# Shaping a minibinder against a Leucobacter DUF7674 protein

The target, a DUF7674 domain-containing protein from Leucobacter: MENESHEDDQLDEEFCRNLVEKVPETAPLLEEHLKDQGGELLAYIFMSGVAEWAEKNAEAKTADVVQLLAVLNQGLAEGKRDVPNLIVVGFVEWLLRDTPLKSLLQGELKAWHDFHTGASESHPFLRRGD

The starting minibinder, 83 residues long: MSSGEEYRRRMKIMDGVMKLSMSAMMGYGPPENLVAYLRSEYPRDIAREMLETLLALSPDIAKRRGFDEEEVRRVFSESLKLL

This is the structural model for those sequences.
Amino acid sequence: MENESHEDDQLDEEFCRNLVEKVPETAPLLEEHLKDQGGELLAYIFMSGVAEWAEKNAEAKTADVVQLLAVLNQGLAEGKRDVPNLIVVGFVEWLLRDTPLKSLLQGELKAWHDFHTGASESHPFLRRGD
Amino acid sequence: MSSGEEYRRRMKIMDGVMKLSMSAMMGYGPPENLVAYLRSEYPRDIAREMLETLLALSPDIAKRRGFDEEEVRRVFSESLKLL
């Protein structure tokens, strides 16, 4: 039973590291995070930093931000255990209500941002049947 | 405690609060499972502070995530009793 809680933390960390592999422009974020946190990856804190980075770089690094959003959408659709919650709480809920990512949000990320900001009353997890 | 250690302590509490604000209702199930997780990952004083914070935030958690407020409160208050 207790091994399952460690599995959630391991999957969250693996997702964060895979995100950095697929979007190398985010590597400095992980390096700074680990330095700040004594070598520990605090996945929800890290993901909120990724959200801030994405909003700041939406225009200057659009291709990298689009790739980031694709990785996050895949994590929402296919991620196991805690990974979808990590993305919703850590990334989507950290976005500004009038986010500069608005035109780039697609799929489940858009659905969650719409729900969070009140643009939709449909709960994405209930709609998916998860 | 140094200012760096206090900062990292606050970040670890915040990280856990963010995680459990959703996953306690979606992933761990009954309070016994949540407490088992907390005991495996956190010193007891940090886990207590996390649960106290989550309990205080229960109305906001319920509204933000579309959960039943009384059930959110019950999960965190029962977890505090078991911790």

The site was largely helical, with nonpolar target residues Y44, I45 and V89 flanked by acidic D9, E40 and E93. The binder's first helix supplied most contacts, while its second met the target's N-terminal region and its third reached target E93, H116 and H123.

All structures and binding outcomes here were computed, and none was measured experimentally. Each candidate was made from the baseline, meaning the best design so far. Below, residues belong to the binder unless marked as the target's.

## The first helix and its flanking contacts

The candidate with Y7K and R65W was predicted to bind about as well as the baseline. Position 7 lost only glancing contacts. In the third helix, R65 gave up a salt bridge to target E93 and a backbone hydrogen bond to target H123, while tryptophan settled against target V88, V89, W112 and H116. Nonpolar packing may have offset the polar losses. Neither replacement was kept.

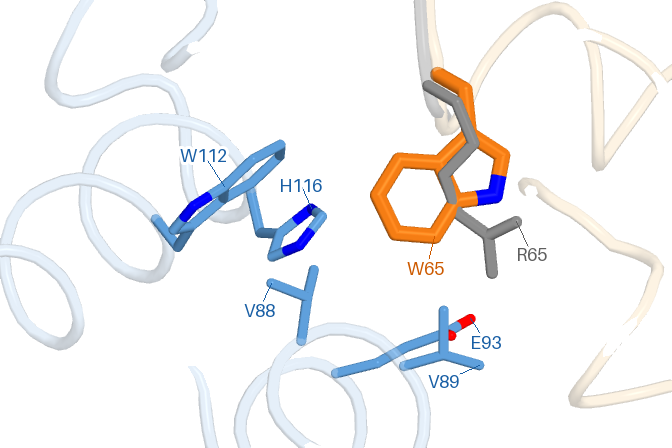
R65W beside target V88, V89, E93, W112 and H116, with the old side chain gray, the new one orange and target residues blue. Dashes in these pictures mark polar contacts in a single prediction; the text follows the consensus of the predictions, so the two can differ.

R8K with M18G brought a large loss in predicted binding. In the first helix, R8 had rested against target D36 and Q37, and M18 against target Y44 and V89. Both contacts faded, and M14 lost target I45. Glycine removes packing surface and tends to loosen helices, making it a plausible cause, though R8K may have contributed.

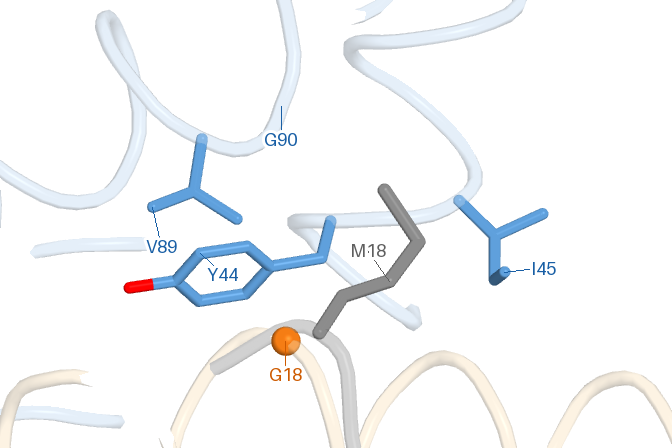
M18G beside target Y44, I45 and V89.

Y7H, M22F, S23D and Y28H yielded a binder expected to grip far less firmly. M22 had lain against target N85 and V89, and Y28 against target S5. The candidate could not be placed reliably, so its contacts were unknown, but aspartate at 23 may have been repelled by nearby target D82.

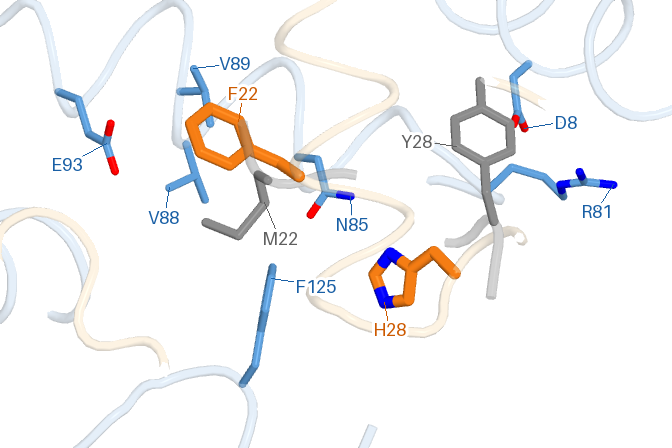
M22F and Y28H laid onto the baseline pose, near target D8, N85, V89 and F125.

With D15T, M22K, Y28R and E41D, the modelled interaction lost much of its strength, and no dependable arrangement emerged. D15 had hydrogen-bonded to the backbone of target A43, Y44 and I45 at the start of a helix, where exposed amides suit a carboxylate. Threonine probably capped that helix poorly, while lysine at 22 would have brought charge toward nonpolar target V89.

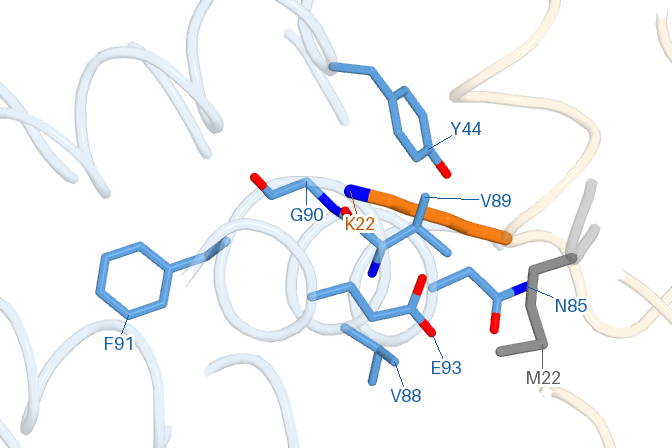
M22K laid onto the baseline pose, near target N85, V88 and V89.

The form carrying D15E, A36D, Y37F and R64Q was predicted to grip less tightly. E15 retained the backbone hydrogen bonds, but its packing moved from target I45 toward target A43 and Y44. Q64 kept target H116 and lost target E93, F37 still met target S5, and D36 made no lasting contact. Either the longer cap or the lost positive charge could have mattered.

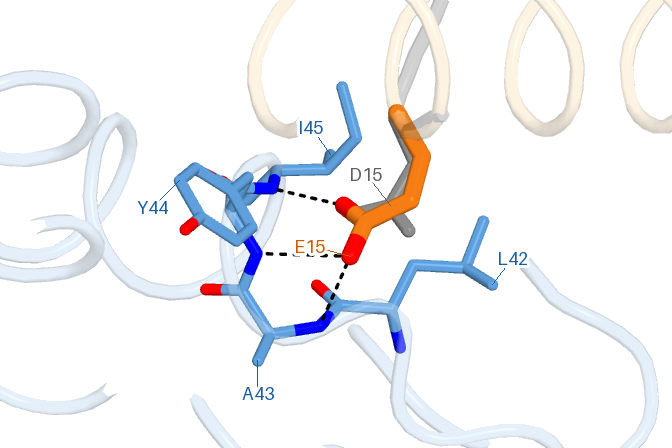
D15E beside target L42, A43, Y44 and I45.

## Around positions 19, 22 and 26

The candidate with M11V, K19L, Y28T and R65H behaved in the prediction as a severely compromised binder, with no trustworthy placement. K19 had formed a salt bridge with target D9 while leaning on target Y44. Leucine could not supply that charge, and histidine was unlikely to preserve the bridge from position 65 to target E93.

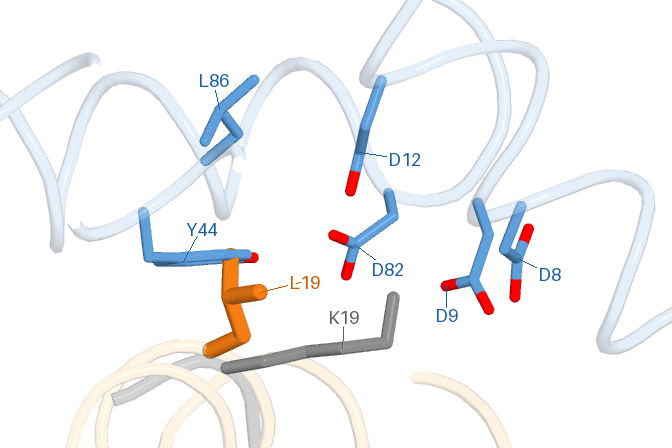
K19L laid onto the baseline pose, near target D9, Y44 and D82.

For Y7F, S23D, M26L and Y28M, the computed consequence was a large loss of binding. M26 had packed against target F125 and Y28 against target S5, but the new contacts could not be established. S23D again added an acid near target D82, although its effect could not be separated from the others.

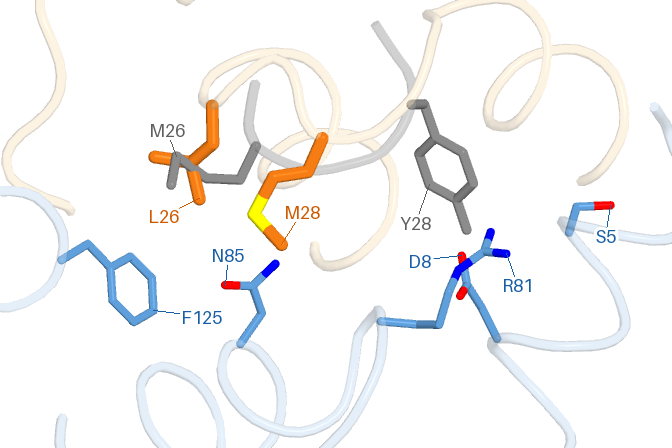
M26L and Y28M laid onto the baseline pose, near target S5, N85 and F125.

K19F, M22Q, A36M and E41P gave a far weaker predicted grip and an uncertain binding position. They removed the charge facing target D9, made the side chain against target V89 polar, and took away the carboxylate bonded to target H6. Proline may also have distorted the second helix.

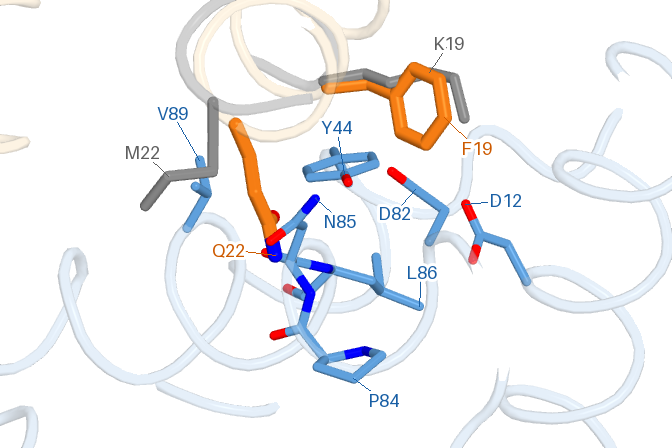
M22Q and K19F laid onto the baseline pose, near target Y44, D82, N85 and V89.

The modelled interaction weakened greatly with M11L, K19E, S21A and R64Y, leaving no reliable geometry. M11 had contacted target Q37 and I45, and R64 target E93 and H116. Reversing the charge at 19 was a likely liability, since its former partner, target D9, would now repel it.

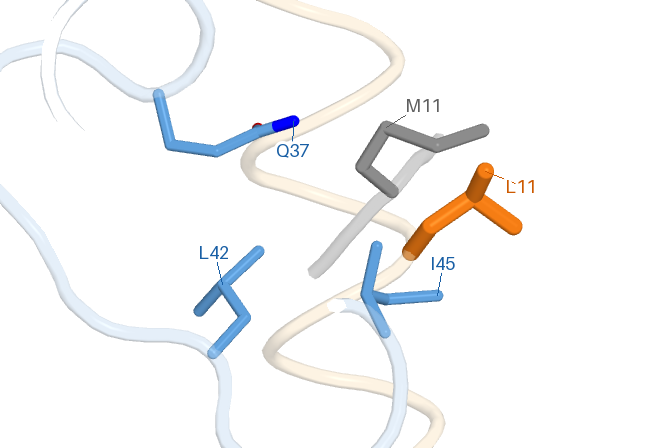
M11L laid onto the baseline pose, near target Q37, L42 and I45.

The K19H, Y37D, E41D and R65K form was expected to hold less tightly. H19 stayed against target Y44 and found hydrogen bonds to target D82 and N85, but lost the bridge to target D9. D37 only grazed target S5, D41 remained near target D9, and K65 kept target E93 but lost target H123. The new bonds apparently did not repay these losses.

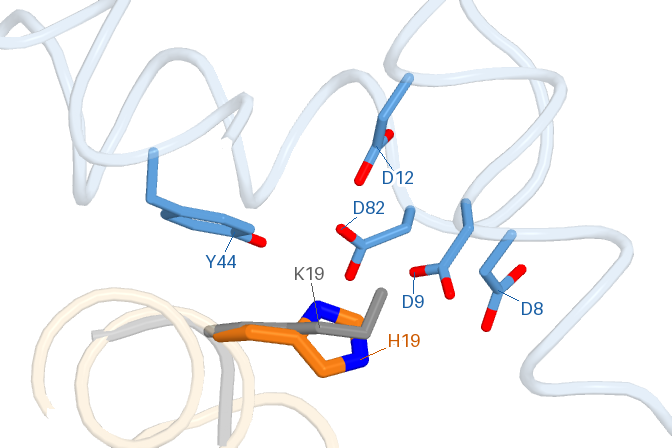
K19H beside target D9, Y44 and D82.

The candidate with M14Q and M26R was predicted to be an improved binder and became the baseline. Q14 preserved the packing against target I45. R26 still lay against target F125 and added a hydrogen bond to target N85, while M22 gained target V88. Arginine's long stem and polar tip seemed suited to this mixed surface, though neither replacement was tested alone.

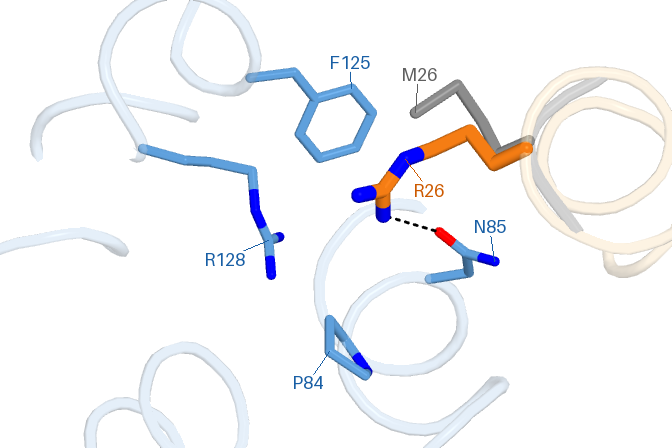
M26R beside target P84, N85, F125 and R128.

## The helix cap and the rim of the site

S23Y with E41F meant a loss in predicted binding against the new baseline. F41 escaped the like-charge pairing with target D9 and lay against target S5 and H6, but Y23 lost serine's light contact with target D82 and N85. These contacts did not clearly explain the decline.

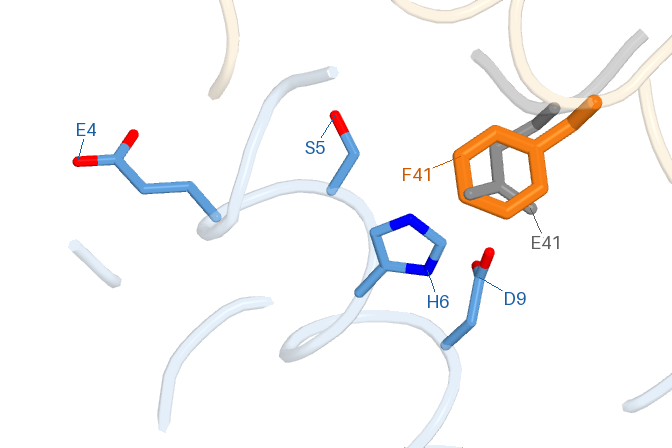
E41F beside target S5, H6 and D9.

D15E and R65V yielded a binder computed to grip less firmly. E15 again kept the cap while shifting its packing away from target I45. Valine could not bridge to target E93, and R26 lost its bond to target N85, although R64 picked up a backbone bond to target H123. The altered cap and missing bridge were both plausible causes.

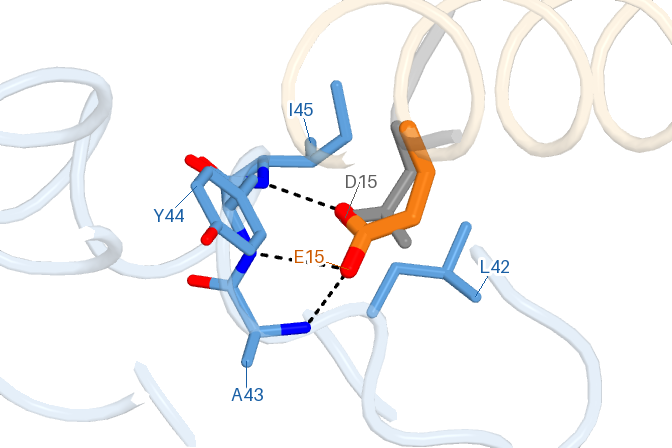
D15E beside target L42, A43, Y44 and I45.

With M11F and G66Y, the modelled interaction kept roughly the baseline's strength. Position 11 exchanged target Q37 for target I45, and Y66, in a loop, made fuller contact with target F115 and H123. K19 gained a bridge to target D82, while M22 lost target V88. The added aromatic surface offered no evident advantage, and the baseline stood.

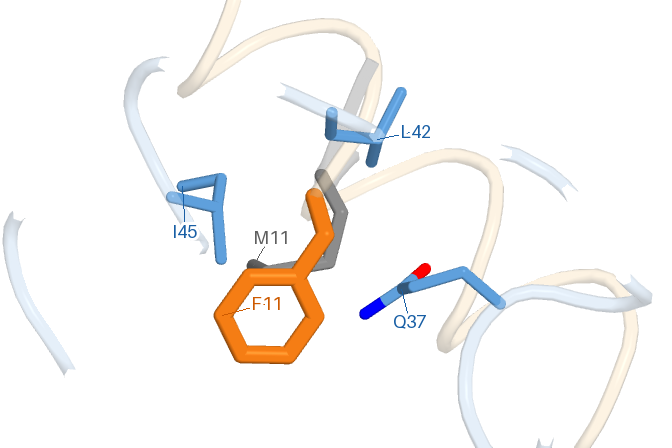
M11F beside target Q37, L42 and I45.

The candidate with D15A and K19E was predicted to be a badly compromised binder and could not be positioned with confidence. Alanine could not cap the target helix, and glutamate would oppose target D9. Two neighboring polar anchors were probably lost together.

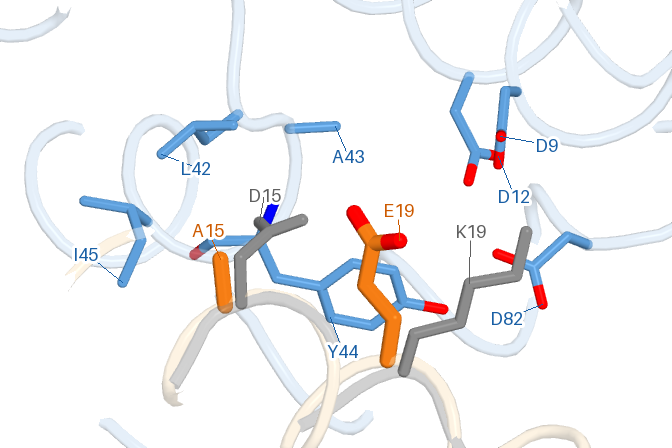
K19E and D15A laid onto the baseline pose, near target D9, A43, Y44, I45 and D82.

Y7N, K12Y, M18Y and G66L produced a large loss in computed binding. Y12 forfeited lysine's salt bridge to target E40. Y18 kept target Y44 but traded target V89 for target I45 and W94. N7 had no stable partner, and L66 met target F115. The missing charge, or a rigid ring in place of flexible methionine, may have outweighed the new packing.

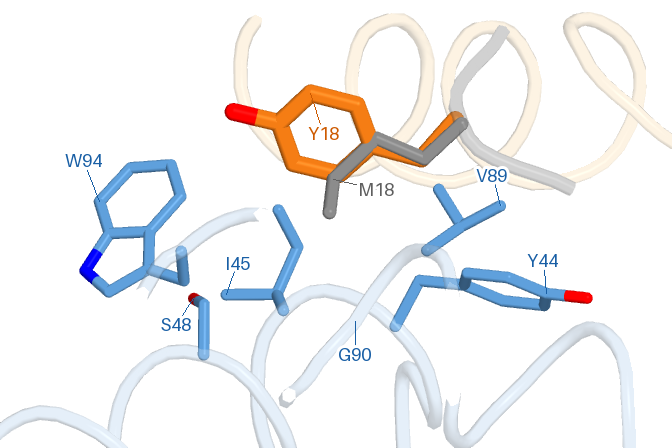
M18Y beside target Y44, I45, V89 and W94.

G27E, A36K, S40A and T53V gave a firmer predicted grip and were carried forward. None of these positions had made lasting contact before. E27 hydrogen-bonded to target N85 despite lying near acidic target D8. In the second helix, K36 met target M1 and A40 brushed target S5, while V53 stayed off the interface.

Elsewhere, M18 gained target W94, K19 and S23 both bonded to target D82, and M22 lost target V88. The benefit may have come partly from better seating of the first helix, but no single replacement could be credited.

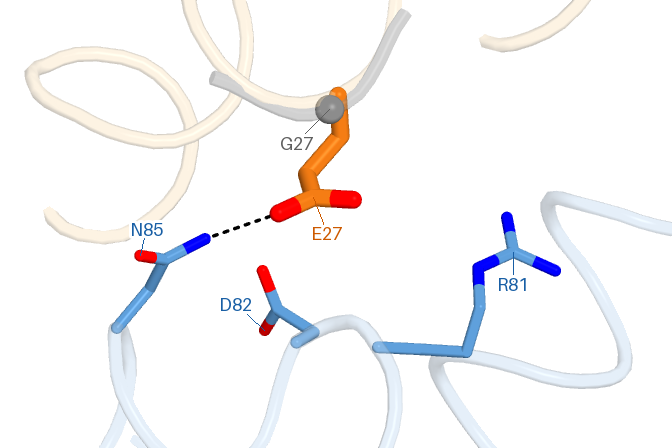
G27E beside target R81, D82 and N85.

## The whole interface

The best design combined M14Q, M26R, G27E, A36K, S40A and T53V. It was predicted to bind far better than the starting design, with a confidently modelled interface.

Its sequence: MSSGEEYRRRMKIQDGVMKLSMSAMREYGPPENLVKYLRAEYPRDIAREMLEVLLALSPDIAKRRGFDEEEVRRVFSESLKLL

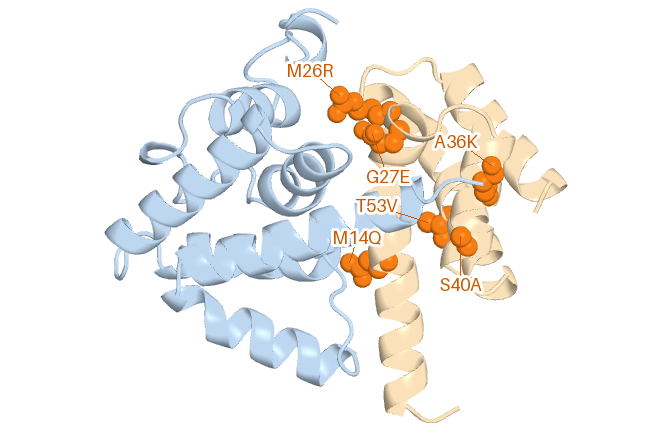
The final complex, with the target pale blue, the binder pale orange and side chains differing from the start as orange spheres.

The predictions favored a first helix with aspartate at 15 to cap the backbone of target A43 to I45, and flexible methionines at 18 and 22 against the surface around target Y44, V89 and W94. They also favored positive charges facing the target's acids: K12 at target E40, K19 at target D9 and D82, and R65 at target E93, although a candidate with tryptophan at 65 fared about equally. Around target N85, the best design offered hydrogen-bonding side chains at 23, 26 and 27, with R26 also covering target F125.

The predictions argued against replacing D15, even with glutamate, removing the charge at 19, putting glycine or tyrosine at 18, or putting aspartate or tyrosine at 23. Every candidate that changed M22 or Y28 also fared far worse. Because replacements always came in groups, these preferences remained inferences from combinations.